The surface this nanobody covered was mostly helical: a stretch of exposed leucine, phenylalanine and methionine side chains, flanked by lysine and arginine and bordered by loops carrying both kinds of charge. It belonged to a DUF3783 domain-containing protein from Coprococcus.

Target sequence: MKRLMTVNLALEQKSAVQDICSDIGAECVDIQRKHYGMKVGSLCDTADISGCGDETGQTEDLSMDMLIFDGVSSKELDIFLERYKKTGLPAVRLKSVVTRSNREWTVQQLYSELAKEYLFYRMRGM

Starting nanobody (VHH) sequence: QVQLQESGGGLVQPGGSLRLSCAASGFTSGISLDSWVRQAPGEGREWVSAILRSGSVTYYADSVKGRFTIARDNVKNTLYLLMDSLKSDDTAVYYCARFIENSRTRKGTTIWGQGTQVTVSS

Modelled complex:
């Protein structure tokens, strides 16, 4: 099952992602704050996540936009990236494919690792 | 315009402690990352530590993990570096820096302070 998970996308970005997901046959699923403490693998494997998660709000706020790709081929990923670039919208800052190892991380853990890499890339390239 | 001013540097013996401060003036909008960067004579820059303004994401260089702590006081608009167990290898000029990403254009700008000297010597 092909799934793209979205975190903190602006409305226009989310609409564009949803359109592209339709074209490549991927399910587009939005990740809410209540899901941030869940494992990435659990979110990939659960058909309907709307009832999942912890509403206590004990996880940190995630402030950057993120995409997580599950079951998407290299060719489909290239199509997605090209189509998204043609929209002229700001690039989504954090992106990852689901791997055997990061499936065991929470959404918050994955975000933190990607954010560290993104921030260092940006700072050191200035 | 944002301006950054470091303070708290000085001479300290090995094993000693210092607290560096970086006072920021002006407003920042969009995503910003505050960092401490050090440079010893004849050496390149080393990013020592960094923190998002939200406080949710931190970074430490391997050379300082467990000894240095970065912190922010958002009310005072001040960044800190708490330095413990100082070694001679920590001798450097320490700069604070703020990376600001414009939310509309995504353009990045880094603002640098003037630096504060830390000398670890017996």
């Amino acid at each position: 099952m092909k799934r793209l998970m979205t975190v903190n996308l602006a409305l226009e970005q989310k609409s564009a992602v949803q359109d592209i997901c339709s074209d490549i046959g991927a399910e587009c699923v939005d990740i809410q704050r209540k899901h941030y403490g869940m494992k990435v693998g659990s979110l990939c494997d659960t058909a309907d996540i709307s009832g999942c998660g912890d509403e206590t709000g004990q996880t940190e706020d995630l402030s950057m936009d993120m995409l997580i790709f599950d079951g998407v081929s290299s060719k489909e990923l290239d199509i997605f990236l090209e189509r998204y670039k043609k929209t002229g919208l700001p690039a989504v800052r954090l992106k990852s494919v689901v791997t055997r190892s990061n499936r065991e991380w929470t959404v918050q853990q994955l975000y933190s690792e990607l954010a560290k890499e993104y921030l260092f890339y940006r700072m050191r390239g200035m | 315009q944002v301006q950054l001013q470091e303070s708290g540097g000085g001479l300290v013996q090995p094993g000693g402690s210092l607290r560096l401060s970086c006072a920021a003036s002006g407003f920042t909008s969009g995503i910003s990352l505050d960092s401490w960067v050090r440079q010893a004579p004849g050496e390149g820059r080393e990013w020592v530590s960094a923190i998002l303004r939200s406080g949710s994401v931190t970074y430490y260089a391997d050379s300082v993990k467990g000894r240095f702590t970065i912190a922010r006081d958002n009310v005072k608009n001040t960044l800190y570096l708490l330095m413990d167990s100082l070694k001679s290898d920590d001798t450097a000029v320490y700069y604070c820096a703020r990376f600001i990403e414009n939310s509309r254009t995504r353009k990045g700008t880094t603002i640098w302070g003037q630096g504060t000297q830390v000398t670890v010597s017996s």

Every structure and every shift in binding came from computation, and none was checked by experiment. A script chose the mutations, applying each set to the best nanobody so far, called the parent sequence. Residues were numbered sequentially along each chain, not by an antibody scheme.

Trial 1 made E101->L and K107->W in the nanobody's CDR3 loop. E101 had formed salt bridges with target R93 and R122 and a hydrogen bond to target Y118, while K107 had only grazed R122. The variant was expected to be a far weaker binder. It could not be placed reliably on the target. A likely cause was that leucine could neither pair with the arginines nor accept the hydrogen bond, though the tryptophan may have contributed.

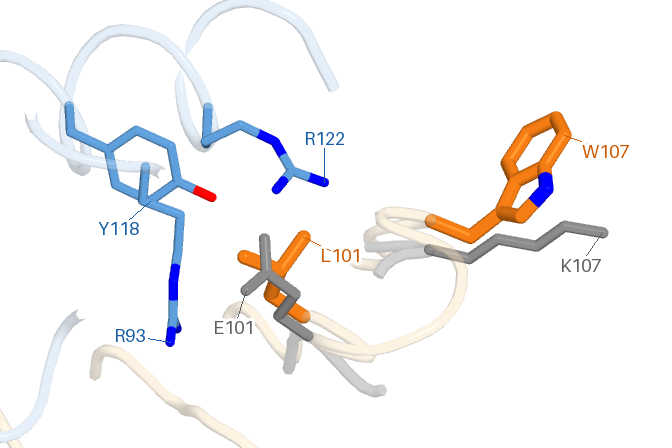
E101->L and K107->W overlaid on the parent's pose near target R93, Y118 and R122, with old side chains gray, new ones orange and target residues blue. Only one of the repeated predictions is pictured each time, with dashes for its possible hydrogen bonds; the text follows the consensus of the predictions, so the two can differ.

Trial 2 paired Y59->E in CDR2 with E101->Y. Y59 had rested against target F120, and E101 had linked target R93, Y118 and R122. These mutations were expected to reduce affinity sharply, and no trustworthy pose emerged. Plausibly, an aromatic contact and a well-placed negative charge were lost together.

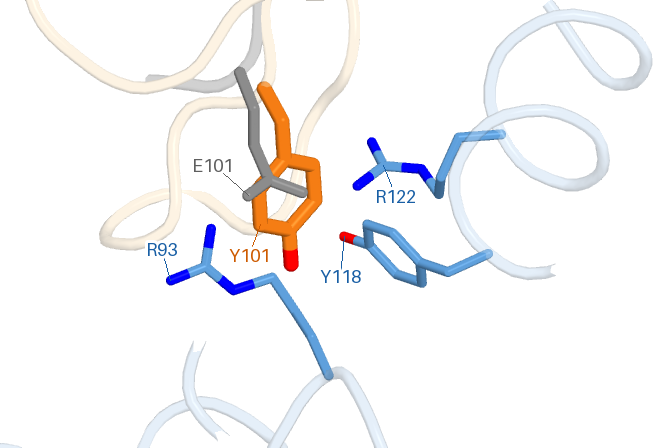
E101->Y overlaid on the parent's pose, with target R93, Y118 and R122.

Trial 3 combined S56->Q, Y59->N and E101->G. S56 had touched target E60, Y59 had met F120, and E101 had held the target's arginine pair. A much weaker binder was expected, again with an uncertain binding position. Three chemically different replacements of E101 had now accompanied large losses, which pointed to its carboxylate, although it was never mutated alone.

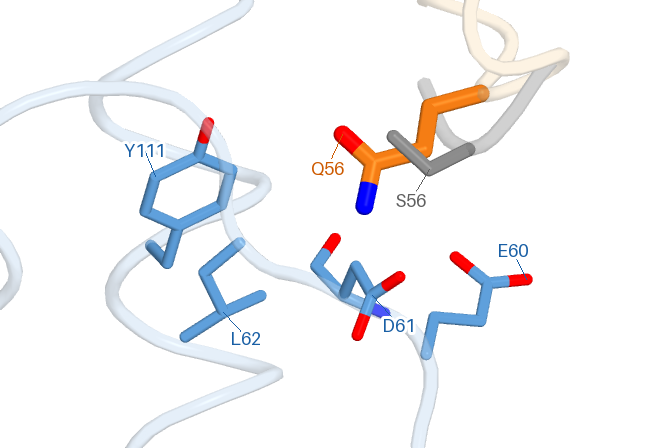
S56->Q overlaid on the parent's pose, near target E60, D61, L62 and Y111.

Trial 4 introduced V57->I and R106->G. V57 had brushed target S112 and K116. R106, in CDR3, had made a salt bridge with target D65, a hydrogen bond to the backbone of A91 and a backbone hydrogen bond to R122, while lying against the like-charged R93. The pair was expected to reduce affinity. The model offered no dependable contacts, but removing such a well-connected arginine seemed a likelier cause than enlarging the valine.

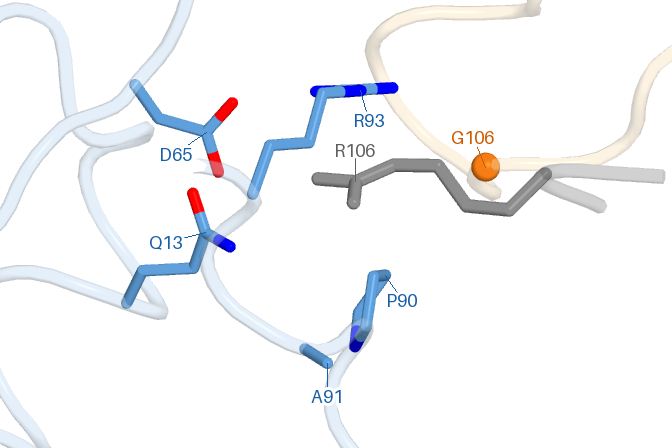
R106->G beside target D65, P90, A91 and R93.

In trial 5, I31->Q and L33->I in CDR1 joined R106->I. I31 had skimmed target S63 and R93, L33 had packed against target L119 and M123, and R106 had paired with target D65. Affinity was expected to fall steeply, and the complex could not be modelled with confidence. Isoleucine's inability to form a salt bridge may have mattered, as may either CDR1 mutation. The starting design remained the parent sequence.

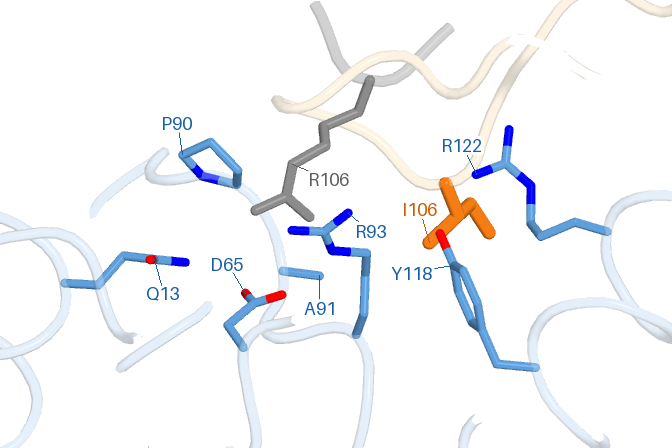
R106->I overlaid on the parent's pose, among target D65, A91, R93 and R122.

Trial 6 tried Y59->S with T110->I. Y59 had leaned on target F120, and T110, in CDR3, had only just reached target M126. This variant was expected to be a stronger binder, and it became the parent sequence. I110 packed against target M123 and M126, S59 made no lasting contact, and binder L52 gained packing on target K116. A greasy side chain probably suited the two methionines better than threonine's hydroxyl, perhaps enough to outweigh the lost ring.

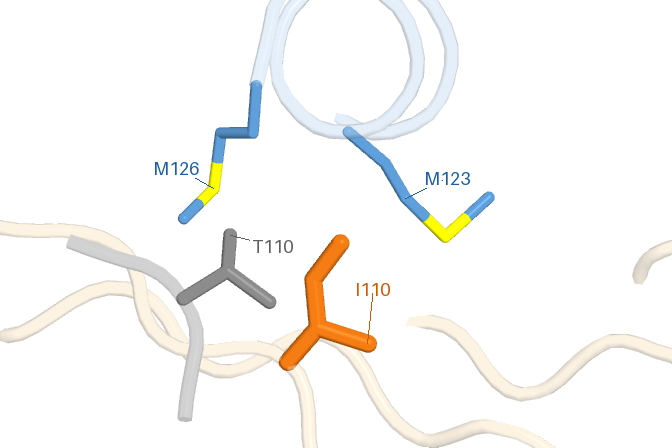
T110->I next to target M123 and M126.

Trial 7 changed CDR2 with L52->M, T58->A and S59->Y. L52 had lain against target S112, A115 and K116, T58 had lightly touched K116, and S59 had lacked a steady partner. The set was expected to enhance affinity, so all three were carried forward alongside I110. M52 packed on target A115 and K116, A58 settled against K116, and the restored Y59 regained target F120. Recovered aromatic packing and a closer fit along the lysine were both reasonable explanations, and the trial could not separate them.

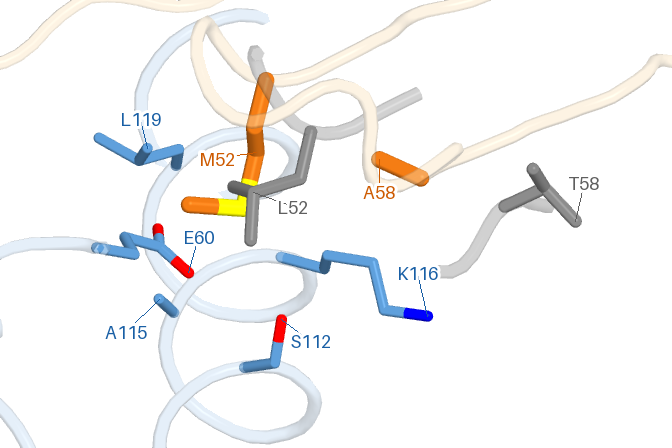
L52->M and T58->A near target S112, A115, K116 and L119.

Trial 8 made I31->Y and L33->F. In the parent sequence, I31 now packed on target M64 and L119, and L33 on target L119 and F120. The result was expected to be a weaker binder. Y31 found no stable contact, F33 met L119 and M123 but not F120, and binder S54 lost a hydrogen bond to target E60. The rings may have been too bulky for spaces that aliphatic side chains had filled.

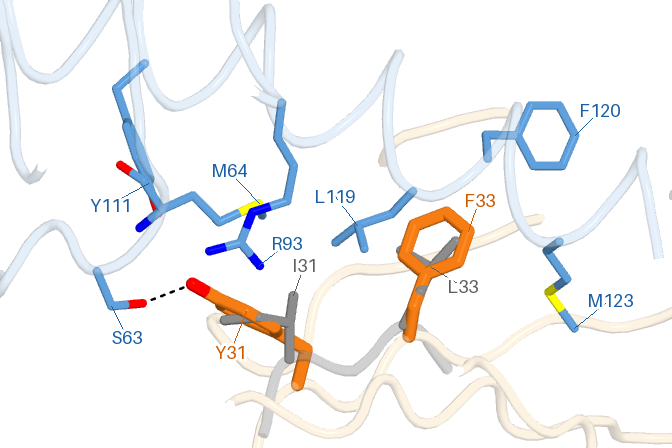
L33->F and I31->Y with target M64, L119, F120 and M123.

Trial 9 brought together L33->V and I110->T. L33 had contacted target L119 and F120, and I110 had covered target M123 and M126. Reduced affinity was expected. V33 traded F120 for M123, T110 kept only a glancing contact with M126, and binder S54 again lost its bond to target E60. Thinner hydrophobic packing was the likely reason, in line with trial 6.

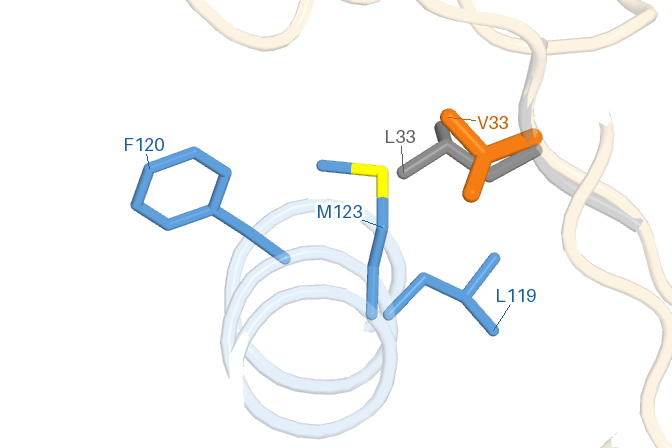
L33->V beside target L119, F120 and M123.

Trial 10 applied S54->R, V57->Y and Y59->V. S54 had hydrogen-bonded to target E60, V57 had made a backbone hydrogen bond to target K116, and Y59 had sat on target F120. Together they were expected to reduce affinity greatly. R54 formed a salt bridge with target D61, Y57 packed on S112 without the backbone bond, and V59 touched K116 instead of F120. Binder A58 also lost its packing on K116. The new salt bridge apparently could not repay a disrupted grip on the helix.

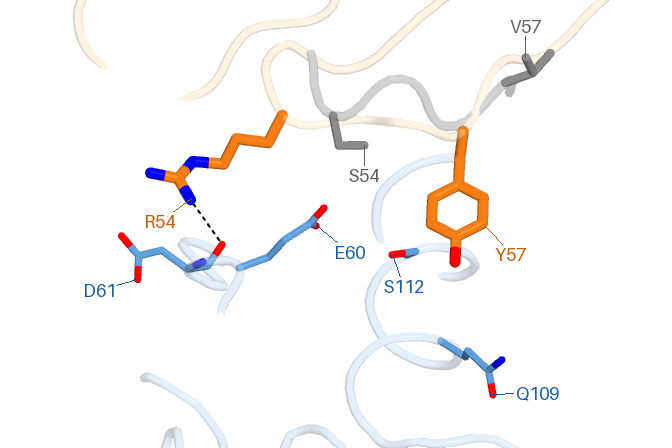
V57->Y and S54->R near target E60, D61, Q109 and S112.

Trial 11 made I31->V and I110->L. I31 had touched target M64 and L119, and I110 target M123 and M126. The pair was expected to enhance affinity and was kept in the parent sequence. V31 retained only M64, L110 held both M123 and M126, and binder L33 added packing on M123. Meanwhile, framework W47 lost target F120, and binder S54 lost its bond to target E60, suggesting that this bond was dispensable. A better fit around M123 was possible, but the contacts did not clearly explain the gain.

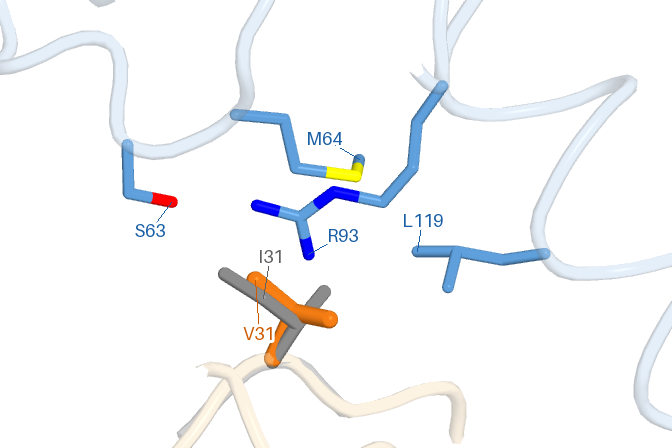
I31->V with target S63, M64, R93 and L119.

Trial 12 tested L33->V with Y59->L. L33 had spanned target L119, F120 and M123, and Y59 had shared F120. This design was expected to be a much weaker binder. V33 lost F120, while L59 touched K116 and F120. Elsewhere, binder V31, W47 and M52 gained target R93, F120 and M64 respectively, but binder S35 lost M123, and W47 lost M123 and R124. The smaller side chains may have let the nanobody shift away from that end of the helix.

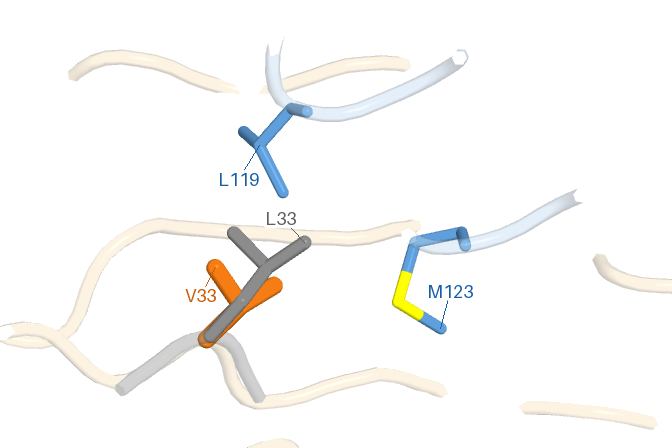
L33->V near target L119 and M123, with the parent overlaid on the new pose.

Trial 13 introduced V31->M and M52->Y. V31 had rested on target M64, and M52 on target A115 and K116. A large drop in affinity was expected. M31 reached M64 and L119, while Y52 packed on K116 and L119 and hydrogen-bonded to the K116 backbone. Binder S56 lost a hydrogen bond to target S112. The ring might have crowded CDR2, but the contacts alone did not account for so large a loss.

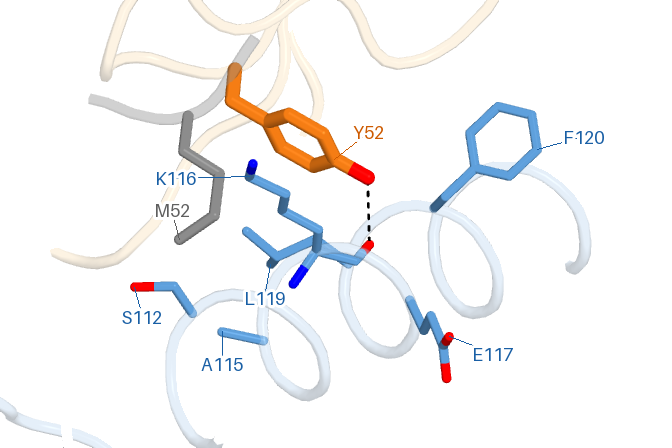
M52->Y among target S112, A115, K116 and L119.

Trial 14 altered CDR3 with I100->V, R106->G and L110->T. I100 had made no consistent contact, R106 had engaged target D65, A91, R93 and R122, and L110 had covered target M123 and M126. The mutations were expected to yield a far weaker binder. V100 still had no steady partner, G106 kept only the backbone hydrogen bond to R122, and T110 scarcely reached the methionines. Losing a salt bridge and hydrophobic packing at once probably explained the result.

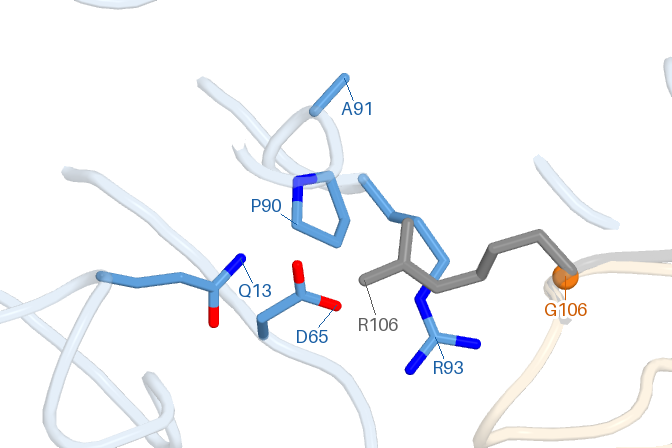
R106->G near target Q13, D65, A91 and R93.

Trial 15 combined M52->D, S56->W and A58->W. M52 had packed on target A115 and K116, S56 had hydrogen-bonded to target S112 and K116, and A58 had lain against K116. Affinity was expected to be greatly reduced, and no reliable pose was found. Two tryptophans may have overfilled the space around the lysine, with aspartate a poor substitute for methionine's nonpolar packing.

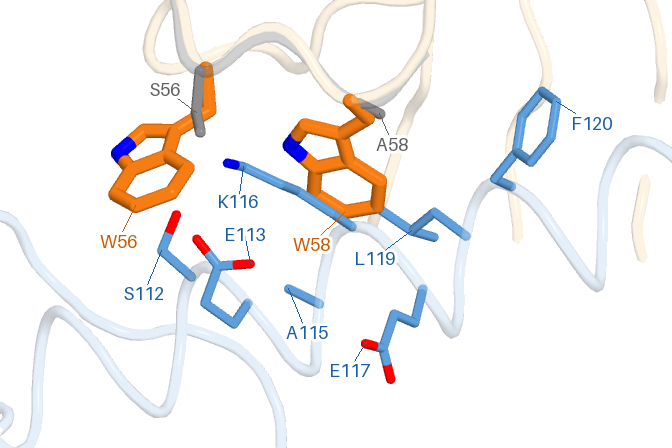
A58->W and S56->W overlaid on the parent's pose, near target S112, A115, K116 and F120.

The best design overall came from trial 11. It differed from the start by I31->V, L52->M, T58->A and T110->L, had a confidently modelled interface, and was expected to be a far stronger binder than the starting nanobody.

Final sequence: QVQLQESGGGLVQPGGSLRLSCAASGFTSGVSLDSWVRQAPGEGREWVSAIMRSGSVAYYADSVKGRFTIARDNVKNTLYLLMDSLKSDDTAVYYCARFIENSRTRKGTLIWGQGTQVTVSS

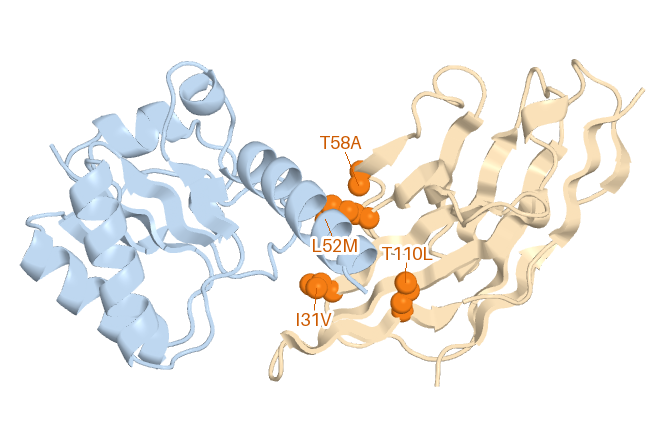
The final complex, with the target pale blue, the binder pale orange and the side chains that differ from the start as orange spheres.

The predictions favored a binder with charged anchors beside a closely fitted hydrophobic patch, though mutations always came in groups, so each preference was an inference. The anchors were an acid at binder position 101, facing target R93, Y118 and R122, and an arginine at 106, reaching target D65. Binder L33, S35, W47, A50, F99 and L110 covered the target's stretch from L119 to M126. Leucine was preferred at 33, and leucine or isoleucine over threonine at 110. Nearby, a compact valine at 31 suited target M64.

Around target K116, the predictions favored a flexible methionine at binder position 52 and small residues at 56 to 58, which supplied hydrogen bonds and close packing. Tyrosine at 59 suited target F120, although one improved design did without it. The changes to avoid were removing either charged anchor, shortening L33, returning to a polar side chain at 110, and adding bulky rings at 31, 33, 52 or 56 to 58.